Student: Which surface of the target, a BON domain-containing protein from Actinoplanes xinjiangensis, does this 63-residue minibinder cover?

The target sequence: MAIYYIEFPDAVSSPDDIRLAVRVAEQLENQLPNRGRRIVVEVQNRIVILRGEAPSAQFFHLAGQIVWKTPGVADLSNQLIVQPPP

The starting binder: HPNFLFYAKDFSEKQKKRMAEQFGDALKKNLPGLSKEEKIKAVNSMPGFDDKDRELAIERINQ

In silico complex, binder last:
């Protein structure tokens, strides 16, 4: 089960950024091979920040691709930490 | 389950550059216990990276 959390920065998010965060989270849920991963999606001024853990470098890159393909994204800061399972 | 492999042609040159740089940066920052050779192997194994993408990611690893 994958859980994606939308987090807003200290500044108030616009309705468009809120809608974009939801679209990104939906695309990540639909397309990532998730097994209970926690990924936090932040959006400010159409800039997406991904935080959390990625179980592999392949997962890290795929998550970035999914974000870039989501309509409305102007930029991405992929801050997932690659943490291979034990 | 859905298969969502993306191809290099699906992204602009700017997007590809950003992704390659962030990939190299992530390997450098997140996996300090991996040798340089292991990080380069990971770059060379990434589906959809062209030669320029690999060069950019490796450049970040070497910084």
């Amino acid at each position: 089960m994958a859980i994606y959390y939308i987090e807003f920065p200290d500044a108030v998010s616009s309705p468009d950024d809120i809608r974009l965060a939801v679209r990104v989270a939906e695309q990540l849920e639909n397309q990532l091979p998730n097994r209970g991963r926690r990924i936090v999606v932040e959006v400010q001024n159409r800039i997406v920040i991904l935080r959390g853990e990625a179980p592999s470098a392949q997962f890290f890159h795929l998550a970035g691709q999914i974000v870039w393909k989501t309509p409305g994204v102007a930029d991405l800061s992929n801050q997932l930490i690659v943490q291979p399972p034990p | 389950h859905p298969n969502f492999l993306f191809y290099a042609k699906d992204f602009s040159e700017k997007q590809k550059k950003r992704m390659a740089e962030q990939f190299g940066d992530a390997l450098k920052k997140n996996l300090p216990g991996l040798s340089k050779e292991e990080k380069i192997k990971a770059v060379n194994s990434m589906p959809g990276f062209d030669d320029k993408d690999r060069e950019l990611a490796i450049e970040r690893i070497n910084q």

Tutor: The site spans a helical face and the neighbouring strand and loop. Every structure and every effect on binding here comes from prediction, not from a laboratory test. Each step makes swaps in the incumbent, the best binder so far.

Student: How would you classify the predicted effect of D10P+Q15D on binding: increased, decreased or unchanged?

Tutor: Decreased. Proline restricts the binder's loop, and aspartate adds a charge to its first helix. Neither the start nor this variant has a reliable placement on the target, so contacts cannot explain the result.

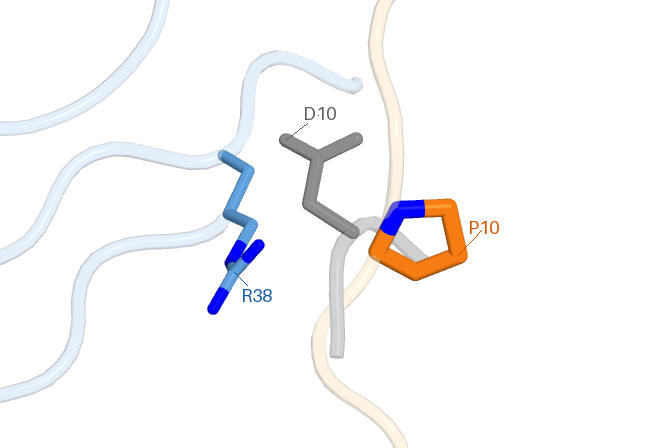
D10P near target Arg38, with the old binder overlaid on the new pose, the old side chain gray, the new one orange and target residues blue. Only one of the repeated predictions is pictured each time, with dashes for its possible hydrogen bonds; some don't hold up in repeat predictions, and the text doesn't count them.

Student: True or false: F23V+L27S would cost the binder some binding.

Tutor: True, binding is predicted to fall. Both swaps shrink hydrophobic side chains in the binder's first helix, possibly weakening its packing, but there are no dependable contacts to compare.

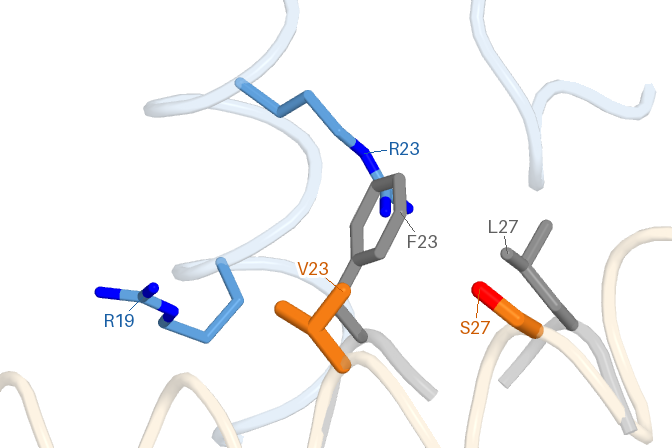
F23V+L27S with target Arg19 and Arg23, the old binder overlaid on the new pose.

Student: What is the expected affinity change for Q22W+L31W?

Tutor: A predicted decrease. Bulky tryptophans enter the binder's first helix and the following loop, yet the added aromatic surface leaves its placement uncertain.

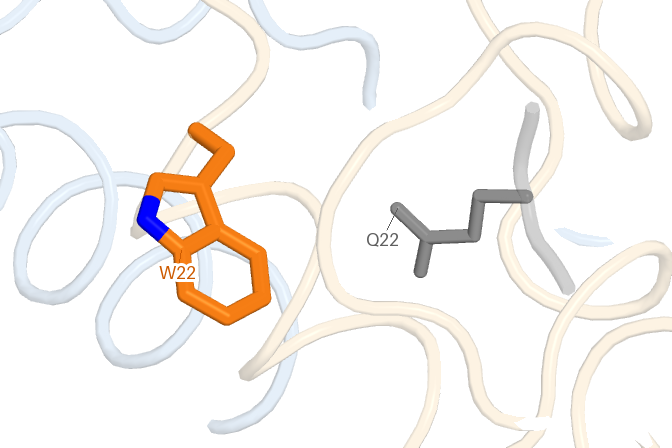
Q22W in overlay, with no target residue close enough to draw.

Student: Does F6P+F11L make this a weaker binder?

Tutor: Yes, weaker in the prediction, so the start remains the incumbent. The binder's early loop loses two aromatic rings, though neither design docks clearly enough to show what that costs.

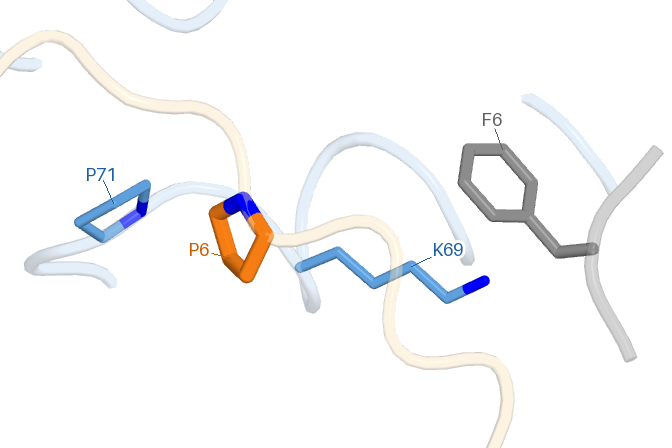
F6P with target Lys69 and Pro71, the old binder overlaid on the new pose.

Student: Is predicted binding increased, decreased or unchanged by F4Y+D53M?

Tutor: Greatly increased, and this becomes the incumbent. The binder now has a defined placement. Its loop residue Tyr4 rests against target Gln31 and Leu62, while Met53, in its third helix, grazes target His61. Adding a hydroxyl or replacing a charge with a hydrophobic chain might favor this arrangement, but neither swap can take the credit alone.

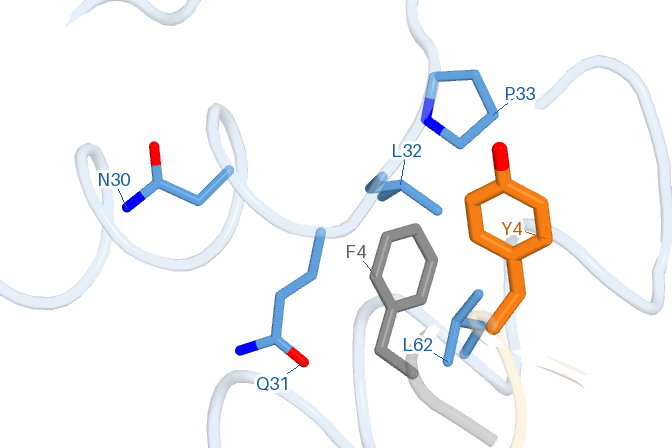
F4Y with target Asn30, Gln31, Leu32, Pro33 and Leu62.

Student: True or false: Y4F+N30F would give up some binding.

Tutor: True, the predicted loss is large, and the placement becomes uncertain again. In the incumbent, binder Asn30, in the first helix, lies against target Ile81 and Val82 and hydrogen-bonds to the Val82 backbone. A phenylalanine side chain cannot make that bond, although binder Tyr4 losing its hydroxyl could also matter.

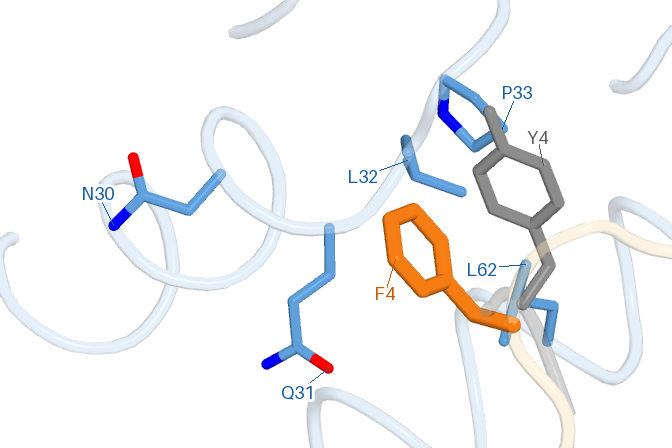
Y4F with target Asn30, Gln31, Leu32, Pro33 and Leu62.

Student: What affinity change is expected from A42M+M46E?

Tutor: A predicted increase, so both swaps join the incumbent. In the binder's second helix, Ala42 has no steady contact, whereas Met42 just reaches target Ala57. Binder loop residue Met46 meets target Gln58 and His61, while Glu46 keeps only His61. Binder Tyr4 also loses its contact with target Gln31. Glutamate may suit the polar histidine, but these contacts do not clearly explain the gain.

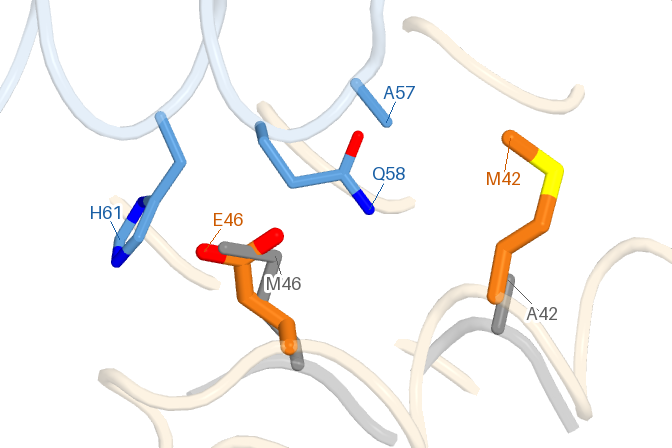
A42M+M46E with target Ala57, Gln58 and His61.

Student: Does Y4I+F49N weaken the binder?

Tutor: Yes, it is predicted to be much weaker. Binder Ile4 touches target Gln31, where Tyr4 now has no steady partner. Binder loop residue Phe49 leans on target His61, Asn49 hydrogen-bonds to it instead, and binder Met19 loses its hold on that histidine. This suggests that a hydrogen bond poorly replaces nonpolar cover around His61.

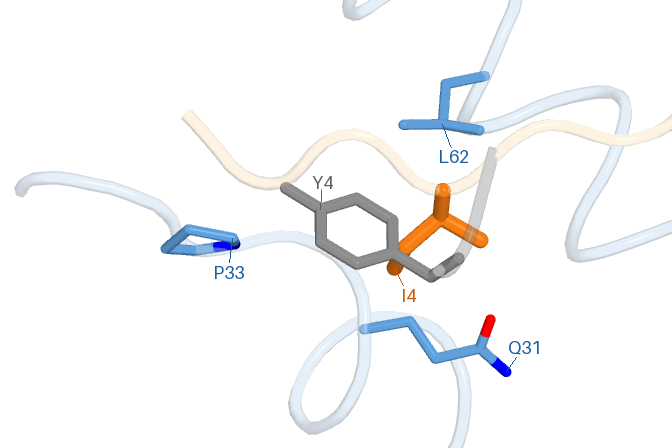
Y4I with target Gln31, Pro33 and Leu62.

Student: How would you classify the effect of L27F+E46I on binding?

Tutor: Sharply decreased in the prediction, with no reliable docking. Binder Leu27, in the first helix, only brushes target Ala57, and binder Glu46 sits against target His61. The larger ring may crowd its neighbours, or branched isoleucine may fit the loop badly.

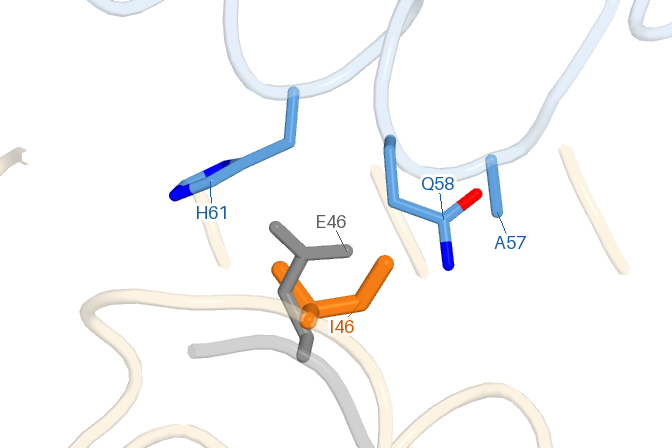
E46I with target Ala57, Gln58 and His61.

Student: True or false: M19W+N30V would reduce binding.

Tutor: True, predicted binding drops steeply and the placement is uncertain. Binder Met19, in the first helix, nestles among target His61, Gln65 and Trp68, where rigid tryptophan may be too large. Valine at binder position 30 also lacks the amide that can bond to the target backbone.

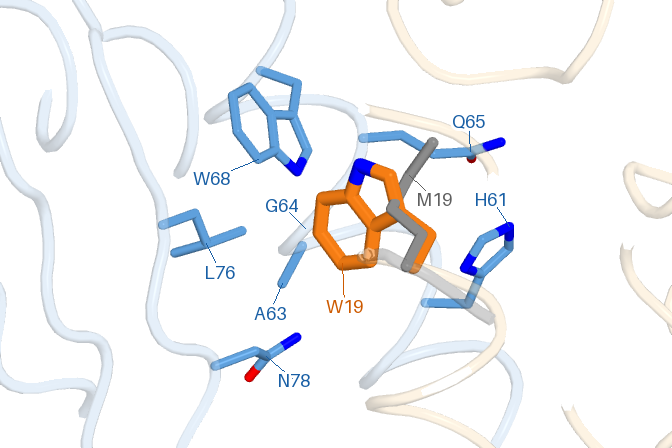
M19W overlaid on the earlier pose, with target His61, Gly64, Gln65 and Trp68 among the residues drawn.

Student: What is the expected affinity change for F6L+R18Q?

Tutor: A large predicted decrease, without a dependable pose. Binder Phe6 lies across target Leu62, Gln65, Ile66 and Lys69. Binder Arg18, in the first helix, rests on target Trp68, forms a salt bridge with Asp75 and hydrogen-bonds to the Leu76 backbone. Leucine offers less surface, and glutamine lacks arginine's charge and reach, so either could be responsible.

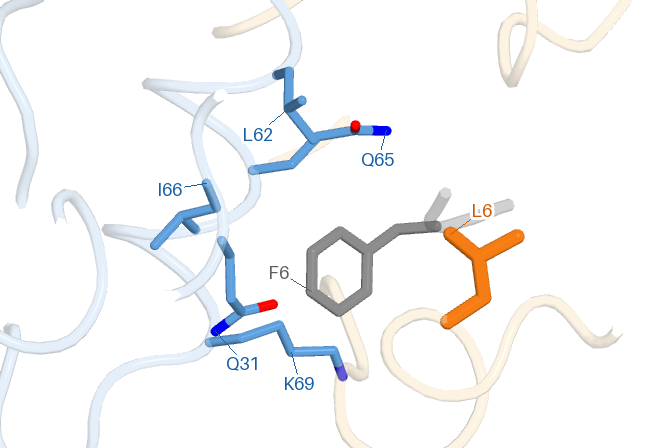
F6L overlaid on the earlier pose, with target Gln31, Leu62, Gln65, Ile66 and Lys69.

Student: Does F6N+E46D make a weaker binder?

Tutor: Yes, far weaker as modelled, with no settled placement. Small, polar asparagine probably covers the patch under binder Phe6 poorly. Aspartate keeps the charge of binder Glu46 but may be too short to rest on target His61.

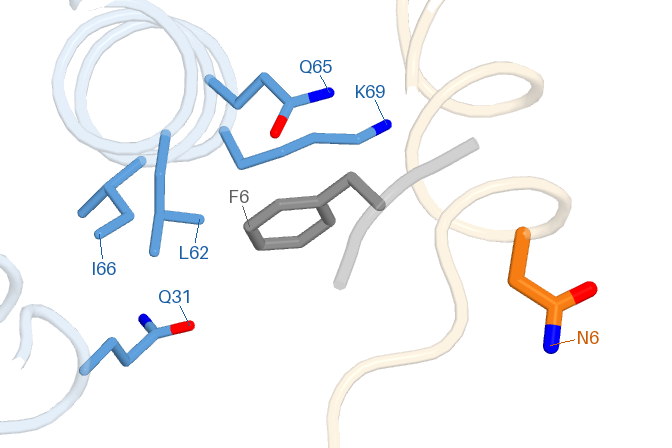
F6N overlaid on the earlier pose, with target Gln31, Leu62, Gln65, Ile66 and Lys69.

Student: Is binding increased, decreased or unchanged with M19L+N30F?

Tutor: Greatly decreased, by prediction, and the docking is unreliable. Leucine is hydrophobic, but its branched shape may not follow binder Met19 between target His61 and Trp68. N30F again removes the amide facing target Val82. It also appears in an earlier large loss, so leucine itself might be tolerated.

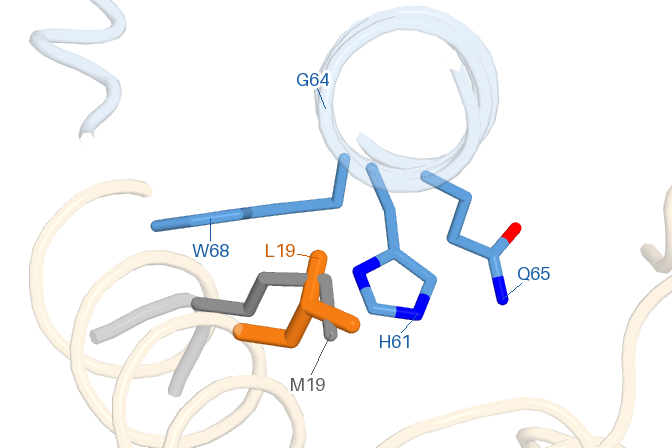
M19L with target His61, Gly64, Gln65 and Trp68.

Student: True or false: F6H+F49E would cost some binding.

Tutor: True, much of the predicted binding goes, along with a clear pose. Histidine keeps a ring at binder position 6, but a smaller, more polar one for target Leu62 and Ile66. Glutamate replaces the binder ring beside target His61 with a charge. Both plausibly sacrifice nonpolar packing.

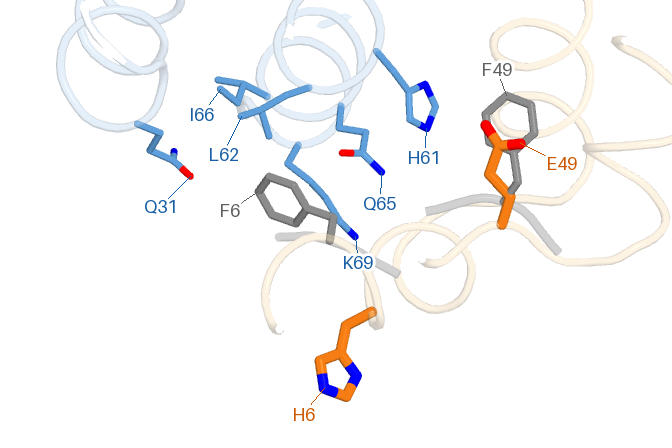
F6H+F49E overlaid on the earlier pose, with target Gln31, His61, Leu62, Gln65, Ile66 and Lys69.

Student: How is affinity expected to change with F6K+E46N?

Tutor: It is expected to fall sharply, and no placement is trustworthy. Lysine would put a positive charge where binder Phe6 meets target Lys69, which may cause repulsion. Asparagine shortens and neutralizes the binder side chain next to target His61.

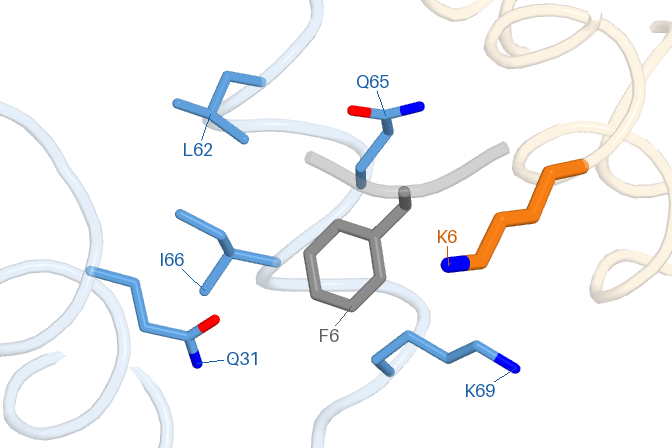
F6K overlaid on the earlier pose, with target Gln31, Leu62, Gln65, Ile66 and Lys69.

Student: Does F6Y+F11L weaken binding?

Tutor: Yes, greatly in the prediction, leaving the pose unresolved. Binder Phe11 fits against target Gln65, Trp68 and Lys69, and leucine may not fill that space. Tyrosine adds a hydroxyl at binder position 6, beside hydrophobic target residues. This step cannot separate the two effects.

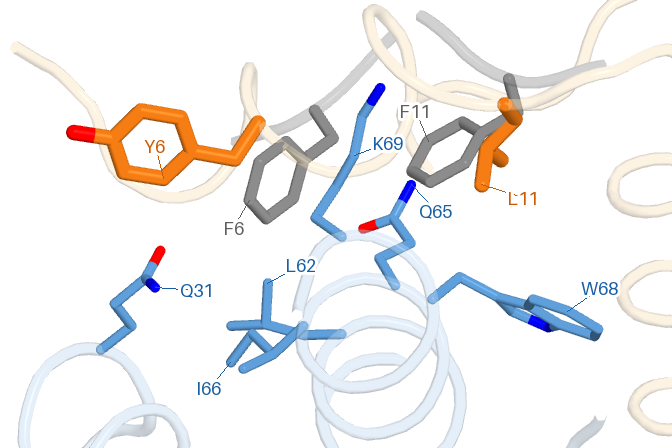
F6Y+F11L overlaid on the earlier pose, with target Gln31, Leu62, Gln65, Ile66, Trp68 and Lys69.

Student: How would you classify the effect of F6Y+L31I?

Tutor: Predicted binding is decreased. Binder Tyr6 keeps target Gln65, Ile66 and Lys69 and gains a hydrogen bond to Gln31, but loses Leu62. Binder loop residue Leu31 touches target Val82 and Pro84, whereas Ile31 reaches only Val82, and binder Asn30 loses its bond to the target backbone. Since the pose survives with Tyr6 here, F11L probably contributes to the previous step's larger loss.

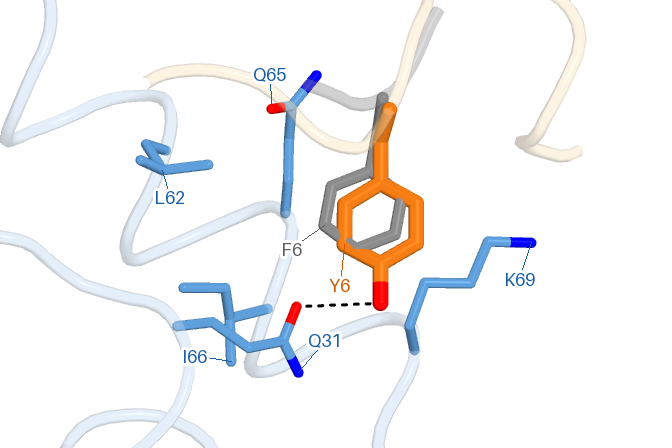
F6Y with target Gln31, Leu62, Gln65, Ile66 and Lys69.

Student: True or false: D10K+Q15M would lower binding.

Tutor: True, the computed loss is large, with no secure placement. Binder Asp10 hydrogen-bonds through its backbone to target Lys69, and binder Gln15 rests on target Trp68. Lysine could in principle keep a backbone bond, so charge repulsion or a shifted loop may be involved. Methionine may also sit differently against the tryptophan.

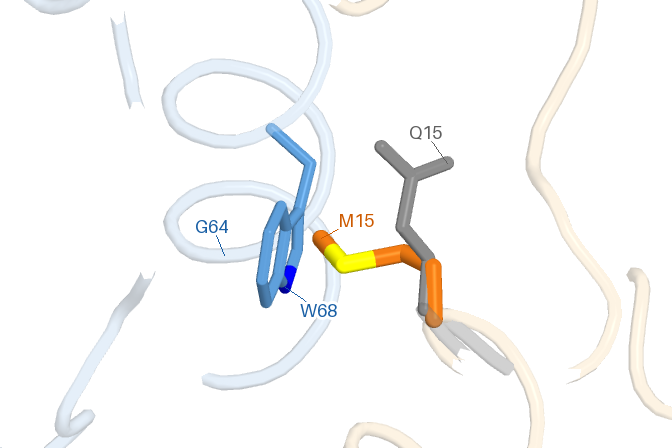
Q15M overlaid on the earlier pose, with target Gly64 and Trp68.

Student: Which design ranks best overall?

Tutor: The one carrying F4Y+A42M+M46E+D53M. It is predicted to bind far better than the start, with a confidently modelled interface.

Its sequence: HPNYLFYAKDFSEKQKKRMAEQFGDALKKNLPGLSKEEKIKMVNSEPGFDDKMRELAIERINQ

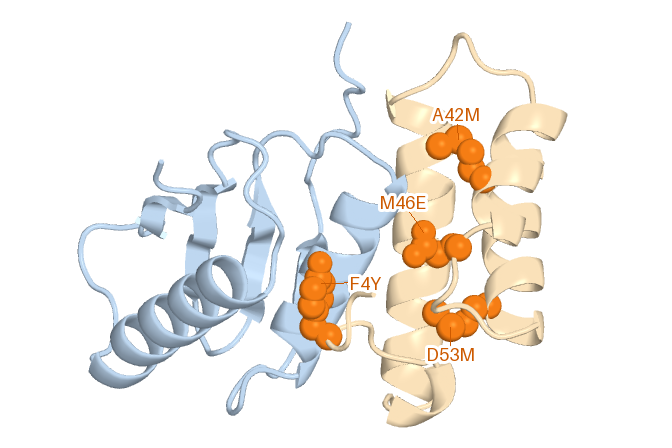
The whole final complex, with the target pale blue, the binder pale orange and the side chains changed by F4Y+A42M+M46E+D53M as orange spheres.

Student: What does this target want from a binder?

Tutor: The predictions favor nonpolar cover along the target helix from Ala57 to Lys69. Binder Phe6 and Phe11 cover the Lys69 end, Gln15 meets target Trp68, and flexible Met19 spans target His61 to Trp68. Binder Phe23, Phe49 and Glu46 gather around target His61, while Phe23 and small Ala26 meet target Phe60.

Along the target's strand and loop, they favor polar partners. Binder Arg18 pairs with target Asp75, binder Gln22 bonds to the backbone of target Leu76 and Asn78, and binder Asn30 bonds to that of Val82, with hydrophobic Leu31 alongside. They also favor keeping binder Tyr4, Met42 and Met53, although these arrive in paired swaps and make no firm final contacts.

They disfavor variants that shrink the binder's interface rings or make them polar, put lysine near target Lys69, or replace binder Asn30 with a hydrophobic residue. Because every step pairs two swaps, each preference for a single position remains an inference.